# Mutating a nanobody against a RidA family protein

The target was a eukaryotic RidA family protein.

Target sequence: MHGGGEGGGGAVRRLRTGDPRCSGIVCYGGIVYLTGQTSDEGEDIRSQTRRVLEKIDALLAEAGSDKSRLLTAMIWLKDIQRDFHGMNAVWNDWVDAENKPTRACVEGRLAREKLLVEIQVTAVSPQSARSRL

Starting nanobody, numbered sequentially along the chain: QVQLQESGGGLVQPGGSLRLSCAASGFISSILVMRWYRQAPGEEREFVAFIAVKTGFTNYADSVKGRFTISRDNGKNTLYLQMNSLKPEDTAVYFCVATSRSVGNSWGQGTQVTVSS

Folding the sequences together gives this model.
């Protein structure tokens, strides 16, 4: 019985797999999927959003991508009436104005009481990064 | 434009140390994050380390965590990679990368690190 069916575009690549609950990064089909990001650092919405976006930048870089390649963003706020403006001030300064993703922003109770924001993104990923240099 | 020039590569024995430098010039006030990548012959480019310029937030690939340290010198706009406990699998060309608000990603030309007994 031959193996057949091995294809370049079908493999799933996983990074940051130390957490028993999830992969931090999944690459499949030319797309990078990041696990949702939160921050325990920062007392207010602006400081938490800034750290979350820094973590997203780092994970995208690890996957060979960057924020100019964002496709989608999902944003949860603990208190959307209070924090929508402050989160957006940081987001609008951070996002690549020429390559903005689709975005949803909704209210939701987050995993821990001090968390004010969670952001989950997808981005374009090189399906094969080898020898591009 | 942002220009990057790496230095500090060389030949070193297993267990040794090297410190790579990356000097940034040009429109450096727009730099948001800096990174190190590496590539061995015939291999894919591999992420090594990341630093956010304003806050100093850092992140590392699992293969180098605890052995490598990324840092920067604000006064000279120089990025460093201190590499300790080097192993043969660390052999690669190391690239410095800056991401700026105005110009996107800028790459250096690379510096060779060779770890061989």
């Amino acid at each position: 019985m031959h193996g057949g069916g091995e294809g370049g575009g079908g493999a799933v690549r996983r990074l940051r797999t130390g957490d028993p609950r999830c992969s931090g990064i999944v690459c499949y089909g030319g797309i990078v999927y990041l696990t949702g990001q939160t921050s325990d650092e920062g007392e207010d919405i602006r400081s938490q959003t800034r750290r979350v976006l820094e973590k997203i930048d780092a994970l995208l870089a690890e996957a060979g991508s960057d924020k100019s390649r964002l496709l989608t963003a999902m944003i949860w706020l603990k208190d959307i009436q209070r924090d929508f403006h402050g989160m957006n001030a940081v987001w609008n300064d951070w996002v690549d104005a020429e390559n903005k993703p689709t975005r949803a922003c909704v209210e939701g109770r987050l995993a821990r009481e001090k968390l004010l924001v969670e952001i989950q993104v997808t981005a374009v990923s090189p399906q094969s990064a080898r020898s591009r240099l | 434009q942002v220009q990057l020039q790496e230095s500090g590569g060389g030949l070193v024995q297993p267990g040794g140390s090297l410190r790579l430098s990356c000097a940034a010039s040009g429109f450096i006030s727009s730099i948001l994050v800096m990174r190190w990548y590496r590539q061995a012959p015939g291999e894919e480019r591999e992420f090594v380390a990341f630093i956010a310029v304003k806050t100093g937030f850092t992140n590392y690939a699992d293969s180098v965590k605890g052995r490598f340290t990324i840092s920067r010198d604000n006064g000279k706009n120089t990025l460093y990679l201190q590499m300790n406990s080097l192993k043969p699998e660390d052999t690669a060309v190391y690239f410095c990368v800056a991401t700026s608000r105005s110009v996107g990603n800028s790459w250096g030309q690379g510096t060779q690190v060779t770890v061989s007994s």

All structures and binding outcomes here were predicted from models of the target and binder together, and none was measured.

## N to M at position 59

The N to M mutation at position 59, in the binder's CDR2, boosted predicted affinity for the target. N59 had hydrogen bonded to target R16 and rested against target A58. Methionine gave up the hydrogen bond but packed against target R16, A58 and L59. A long, flexible, nonpolar side chain probably suited this partly hydrophobic patch better than a short amide did. M59 was carried forward.

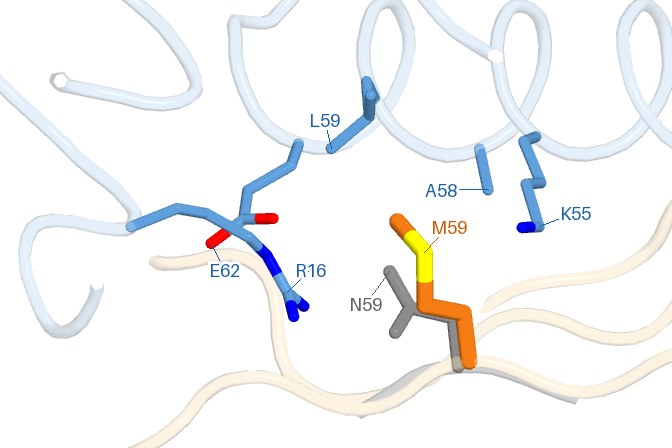
N to M at position 59, with the old side chain in gray, the new one in orange, and target R16, K55, A58, L59 and E62 in blue. Here and below, any dashes link polar atoms that lie close in one sampled model; the discussion ignores those that don't recur across predictions.

## V to G at position 103

Changing V to G at position 103, within CDR3, favored modeled binding over the best design so far. Neither valine nor glycine made a consistent contact with the target, so the contacts did not explain the gain. Glycine allows backbone angles that valine resists and may have let the loop settle more easily. G103 was kept alongside M59.

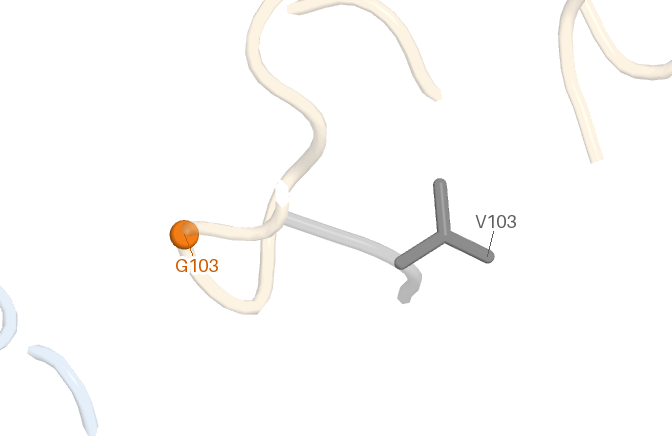
V to G at position 103, with the old binder laid onto the new pose and no target residue near enough to draw.

## M to L at position 59

The prediction for M to L at position 59 placed it below the best design so far. In that design, M59 reached target K55 as well as R16, A58 and L59. Leucine kept the last three and lost K55. Both side chains are hydrophobic, so the difference probably came from shape, leucine being shorter and branched. M59 stayed.

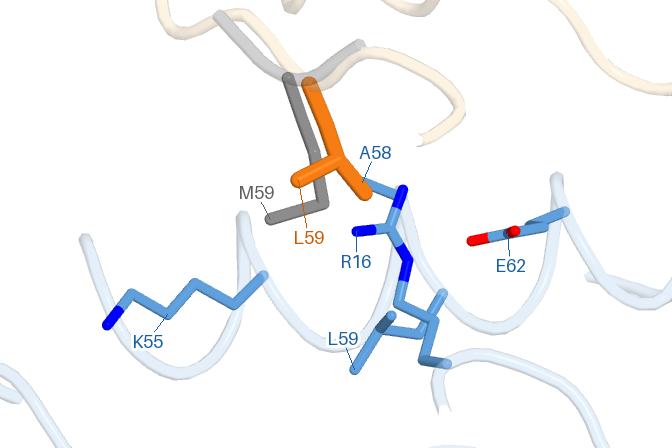
M to L at position 59, beside target R16, K55, A58, L59 and E62.

## N to F at position 105

As I read the models, N to F at position 105 was a loss for binding. N105, in CDR3, had only grazed target D66, whereas phenylalanine lay against it. The added contact was probably a poor match, because a nonpolar ring can screen a carboxylate from water without replacing its hydrogen bonds. The mutation was dropped.

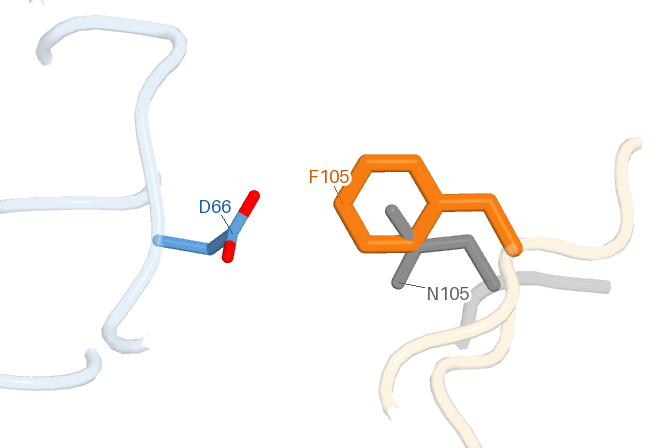
N to F at position 105, next to target D66.

## F to Q at position 57

In this binder, F to Q at position 57 sharply reduced predicted binding. F57, in CDR2, had lain across the helical target residues R51, E54 and K55. Although charged at their tips, these side chains have nonpolar stems that can support a flat ring, and polar glutamine was probably a poor substitute. The mutant could not be placed reliably on the target, so its contacts were unknown. F57 was retained.

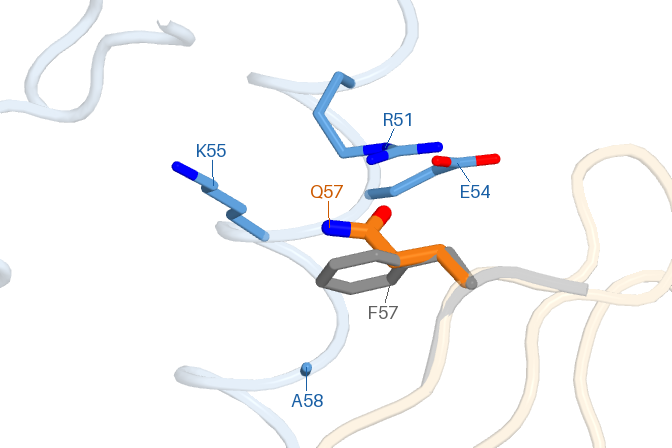
F to Q at position 57, with the mutant laid onto the earlier design's pose near target R51, E54, K55 and A58.

## F to L at position 57

The F to L mutation at position 57 severely compromised predicted affinity. Where F57 had covered target R51, E54 and K55, the leucine mutant gave no trustworthy pose to inspect. Taken with the glutamine result, this suggested that hydrophobicity alone was insufficient and that the size or flatness of the ring mattered. F57 again stayed.

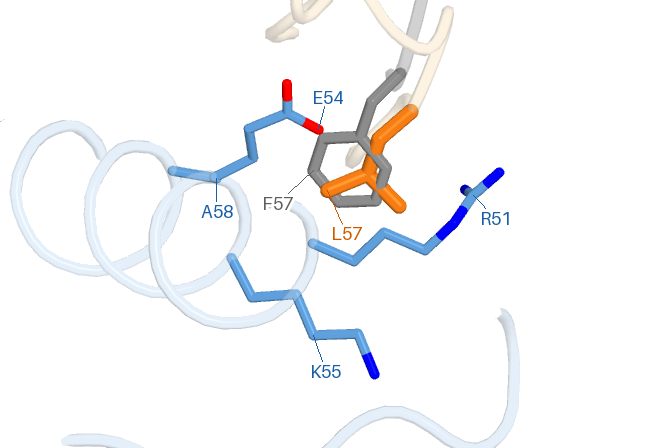
F to L at position 57, with target R51, E54, K55 and A58.

## T to R at position 55

Changing T to R at position 55, within CDR2, disfavored binding in the model. T55 had both touched and hydrogen bonded to target E54. Arginine formed a salt bridge with E54 but also lay against the positively charged target R51. Elsewhere, binder F57 lost its contact with target R51, and binder M59 lost target K55. Repulsion and disturbed packing seemed to outweigh the salt bridge, and T55 was kept.

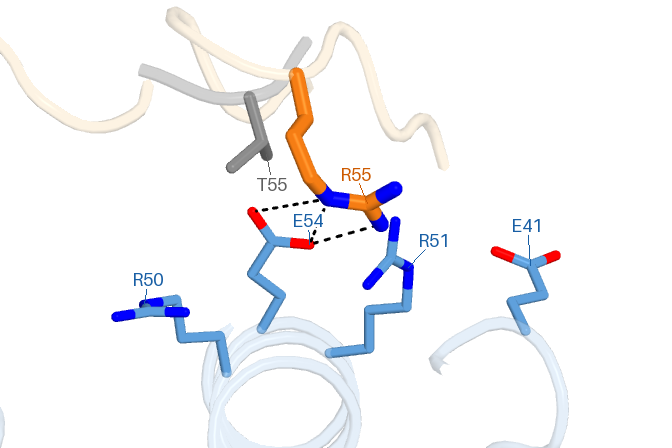
T to R at position 55, among target E41, R50, R51 and E54.

## N to E at position 105

Modeling of N to E at position 105 ranked it below the best design so far. Neutral N105 had made only slight contact with target D66, and glutamate put a second negative charge near that aspartate. Binder F47, in the framework, also lost its packing against target A61. Charge repulsion was a plausible cause, and the mutation was not carried forward.

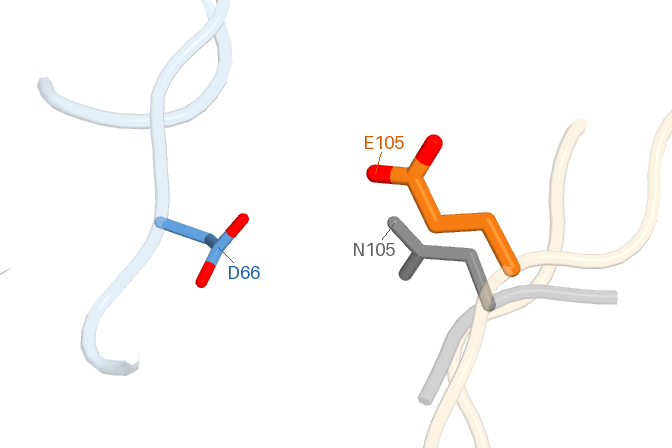
N to E at position 105, near target D66.

## R to Q at position 101

By my reading of the prediction, R to Q at position 101 was a large loss for binding. R101, in CDR3, had formed a salt bridge with target D93, which the shorter, uncharged glutamine cannot make. That pairing may have helped to orient the loop, but the mutant had no dependable pose in which to check the idea. R101 remained.

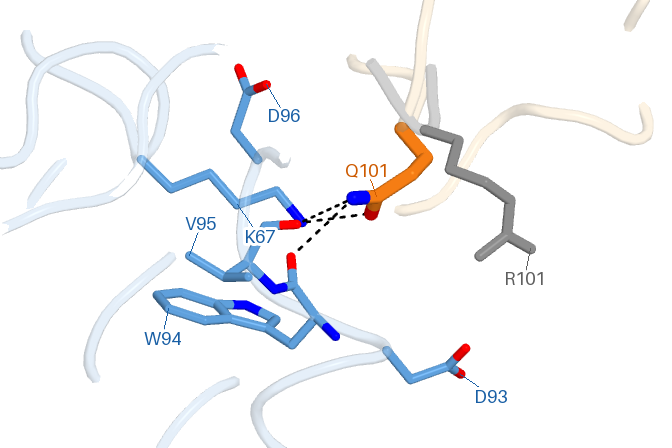
R to Q at position 101, with target K67, D93, W94, V95 and D96.

## T to E at position 55

In this nanobody, T to E at position 55 greatly reduced computed binding. Glutamate touched target R50 and E54, but it replaced threonine's hydrogen bond to E54 with a close approach of two negative charges. Binder M59 also lost target K55. Binder K65 no longer sat near the like charge of target R16, though any relief was evidently too small. Repulsion from E54 was the likeliest explanation, and T55 stayed.

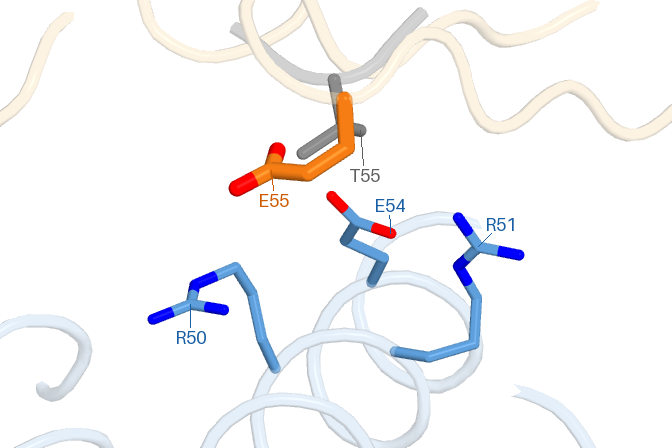
T to E at position 55, beside target R50, R51 and E54.

## N to R at position 105

The N to R mutation at position 105 compromised modeled affinity. Arginine might have been expected to pair with target D66, which N105 had brushed. Instead the binder took a different pose, in which R105 formed salt bridges with target E41 and E54 and lay against the like-charged target R51. These bridges belonged to another arrangement and could not be read as additions to the existing interface. N105 was retained.

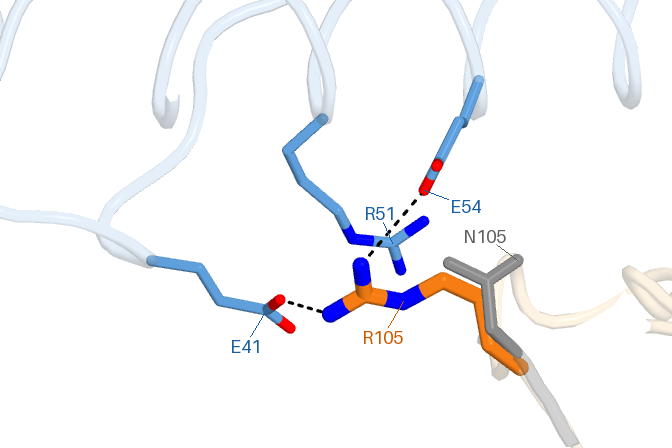
N to R at position 105, with the old binder laid onto the new pose near target E41, R51 and E54.

## V to S at position 33

Changing V to S at position 33, within CDR1, favored predicted binding. Neither residue held a steady contact with the target. Nearby, however, binder R35 regained the packing against target A61 that it had shown in the starting design. The benefit was probably indirect, with the smaller, polar serine perhaps letting its neighbors fit more closely. S33 joined M59 and G103.

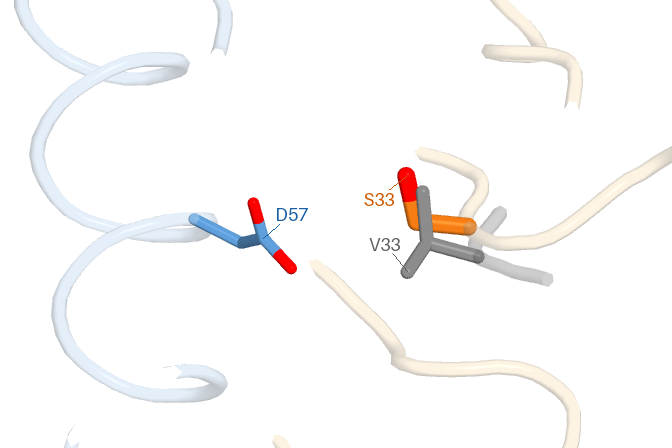
V to S at position 33, with target D57.

## M to N at position 59

The prediction for M to N at position 59, a return to the starting residue, put it far below the best design so far. Asparagine hydrogen bonded to target R16 and E62, but of methionine's packing against target R16, K55, A58 and L59, it kept only A58. As in the first mutant, nonpolar coverage appeared to be worth more here than hydrogen bonds, which must compete with water. M59 stayed.

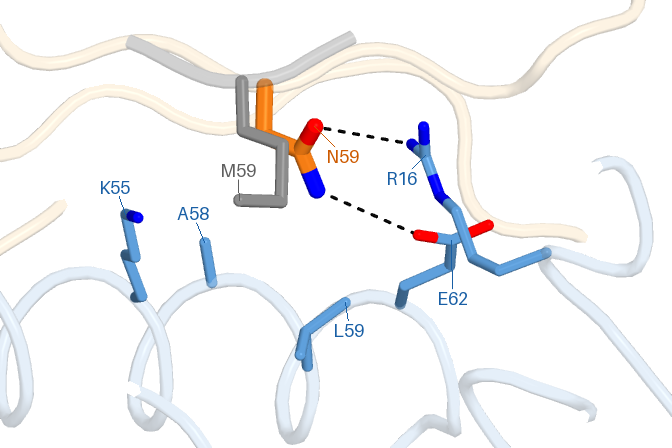
M to N at position 59, among target R16, K55, A58, L59 and E62.

## A to T at position 52

As I saw it, A to T at position 52 was a predicted gain for binding. A52, in CDR2, had scarcely reached target E54, while threonine packed against it. The modestly larger side chain probably filled a gap without bringing a charge up to the carboxylate. T52 was carried forward.

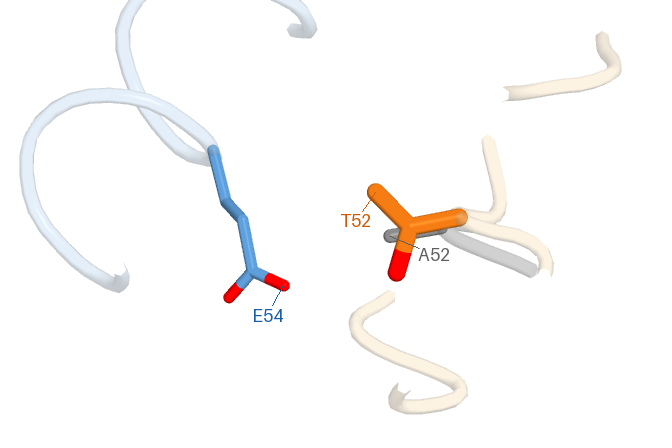
A to T at position 52, next to target E54.

## F to I at position 50

In this binder, F to I at position 50 strongly reduced modeled binding. F50, in CDR2, had spanned target D57, A58 and A61 on the helix, and isoleucine reached only A58. A hydrogen bond from binder N105 to target D66, present in the best design so far, was also lost. The two small target alanines probably left a shallow surface that a broad ring covered better than a branched chain. F50 was kept.

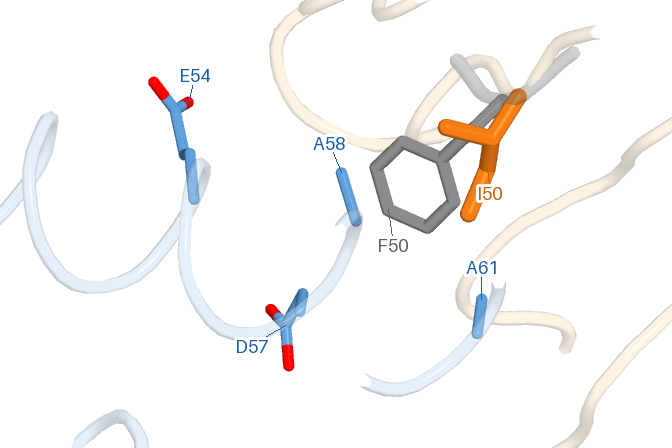
F to I at position 50, with target E54, D57, A58 and A61.

## T to E at position 52

The T to E mutation at position 52 heavily compromised computed affinity. In place of threonine's packing against target E54, glutamate brought a negative charge close to both E54 and D57. The pose shifted, binder F47 lost target A61, and binder N105 lost its hydrogen bond to target D66. Repulsion from the acidic pair probably unsettled the wider interface. T52 remained.

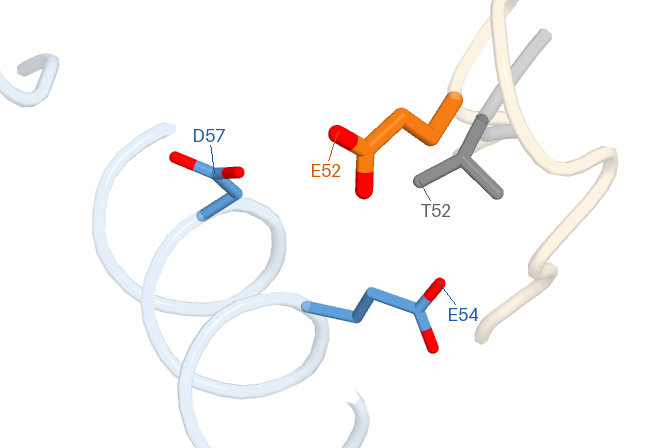
T to E at position 52, near target E54 and D57.

## F to Y at position 50

Changing F to Y at position 50 strongly disfavored predicted binding. Tyrosine kept the contacts with target A58 and A61 but lost D57. Binder F47 also came away from target A61, binder T52 from target E54, and binder N105 no longer hydrogen bonded to target D66. The added hydroxyl may have lacked room or a polar partner, so that being aromatic was not enough. F50 stayed.

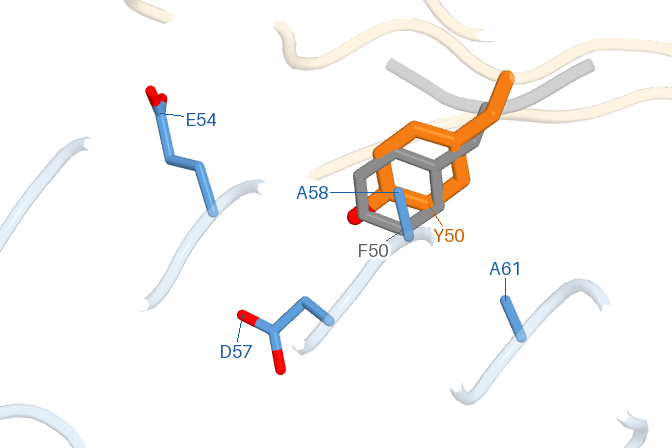
F to Y at position 50, beside target E54, D57, A58 and A61.

## The final design

The best design overall combined V to S at position 33, A to T at position 52, N to M at position 59 and V to G at position 103. Its predicted binding was far better than that of the starting design, and its interface was modeled with confidence.

Final sequence: QVQLQESGGGLVQPGGSLRLSCAASGFISSILSMRWYRQAPGEEREFVAFITVKTGFTMYADSVKGRFTISRDNGKNTLYLQMNSLKPEDTAVYFCVATSRSGGNSWGQGTQVTVSS

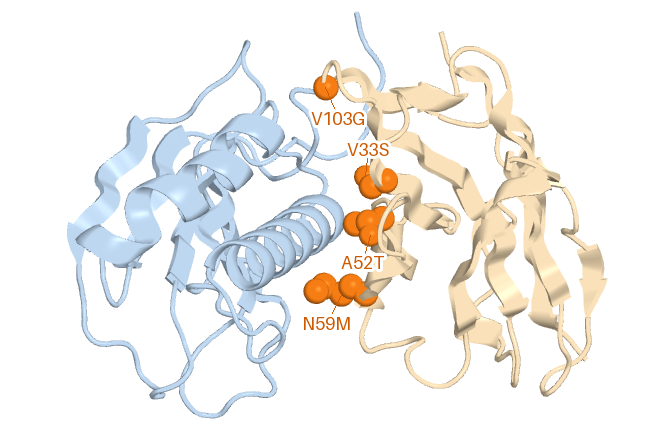
The whole final complex, with the target in pale blue, the binder in pale orange and the side chains that differ from the start as orange spheres.

## What the predictions favored against this target

The predictions favored a binder that laid CDR2 along the helical target surface from R51 to E62. Phenylalanine was strongly preferred at binder positions 50 and 57, the first covering target D57, A58 and A61 and the second target R51, E54 and K55. Position 59 did best with a long, flexible, nonpolar methionine against target R16, A58 and L59. Small, neutral threonines suited positions 52 and 55, beside target E54.

Around this core, binder R35, Y37 and F47 met target A61, while the backbone of binder Y60 and the side chain of binder D62 engaged target R16, though none of these positions was varied. In CDR3, the models preferred asparagine at 105, hydrogen bonded to target D66. They also preferred arginine to glutamine at 101, although its salt bridge was not among the final contacts. Serine at 33 and glycine at 103 helped without steady contacts of their own.

The predictions argued against glutamate near target E54, D57 or D66, and against replacing either CDR2 phenylalanine, even with a similar residue. They also disfavored arginine at binder positions 55 and 105, a ring against target D66, and trading the packing at position 59 for hydrogen bonds. Although this target surface was rich in charges, the models mostly rewarded uncharged side chains that fitted its shape.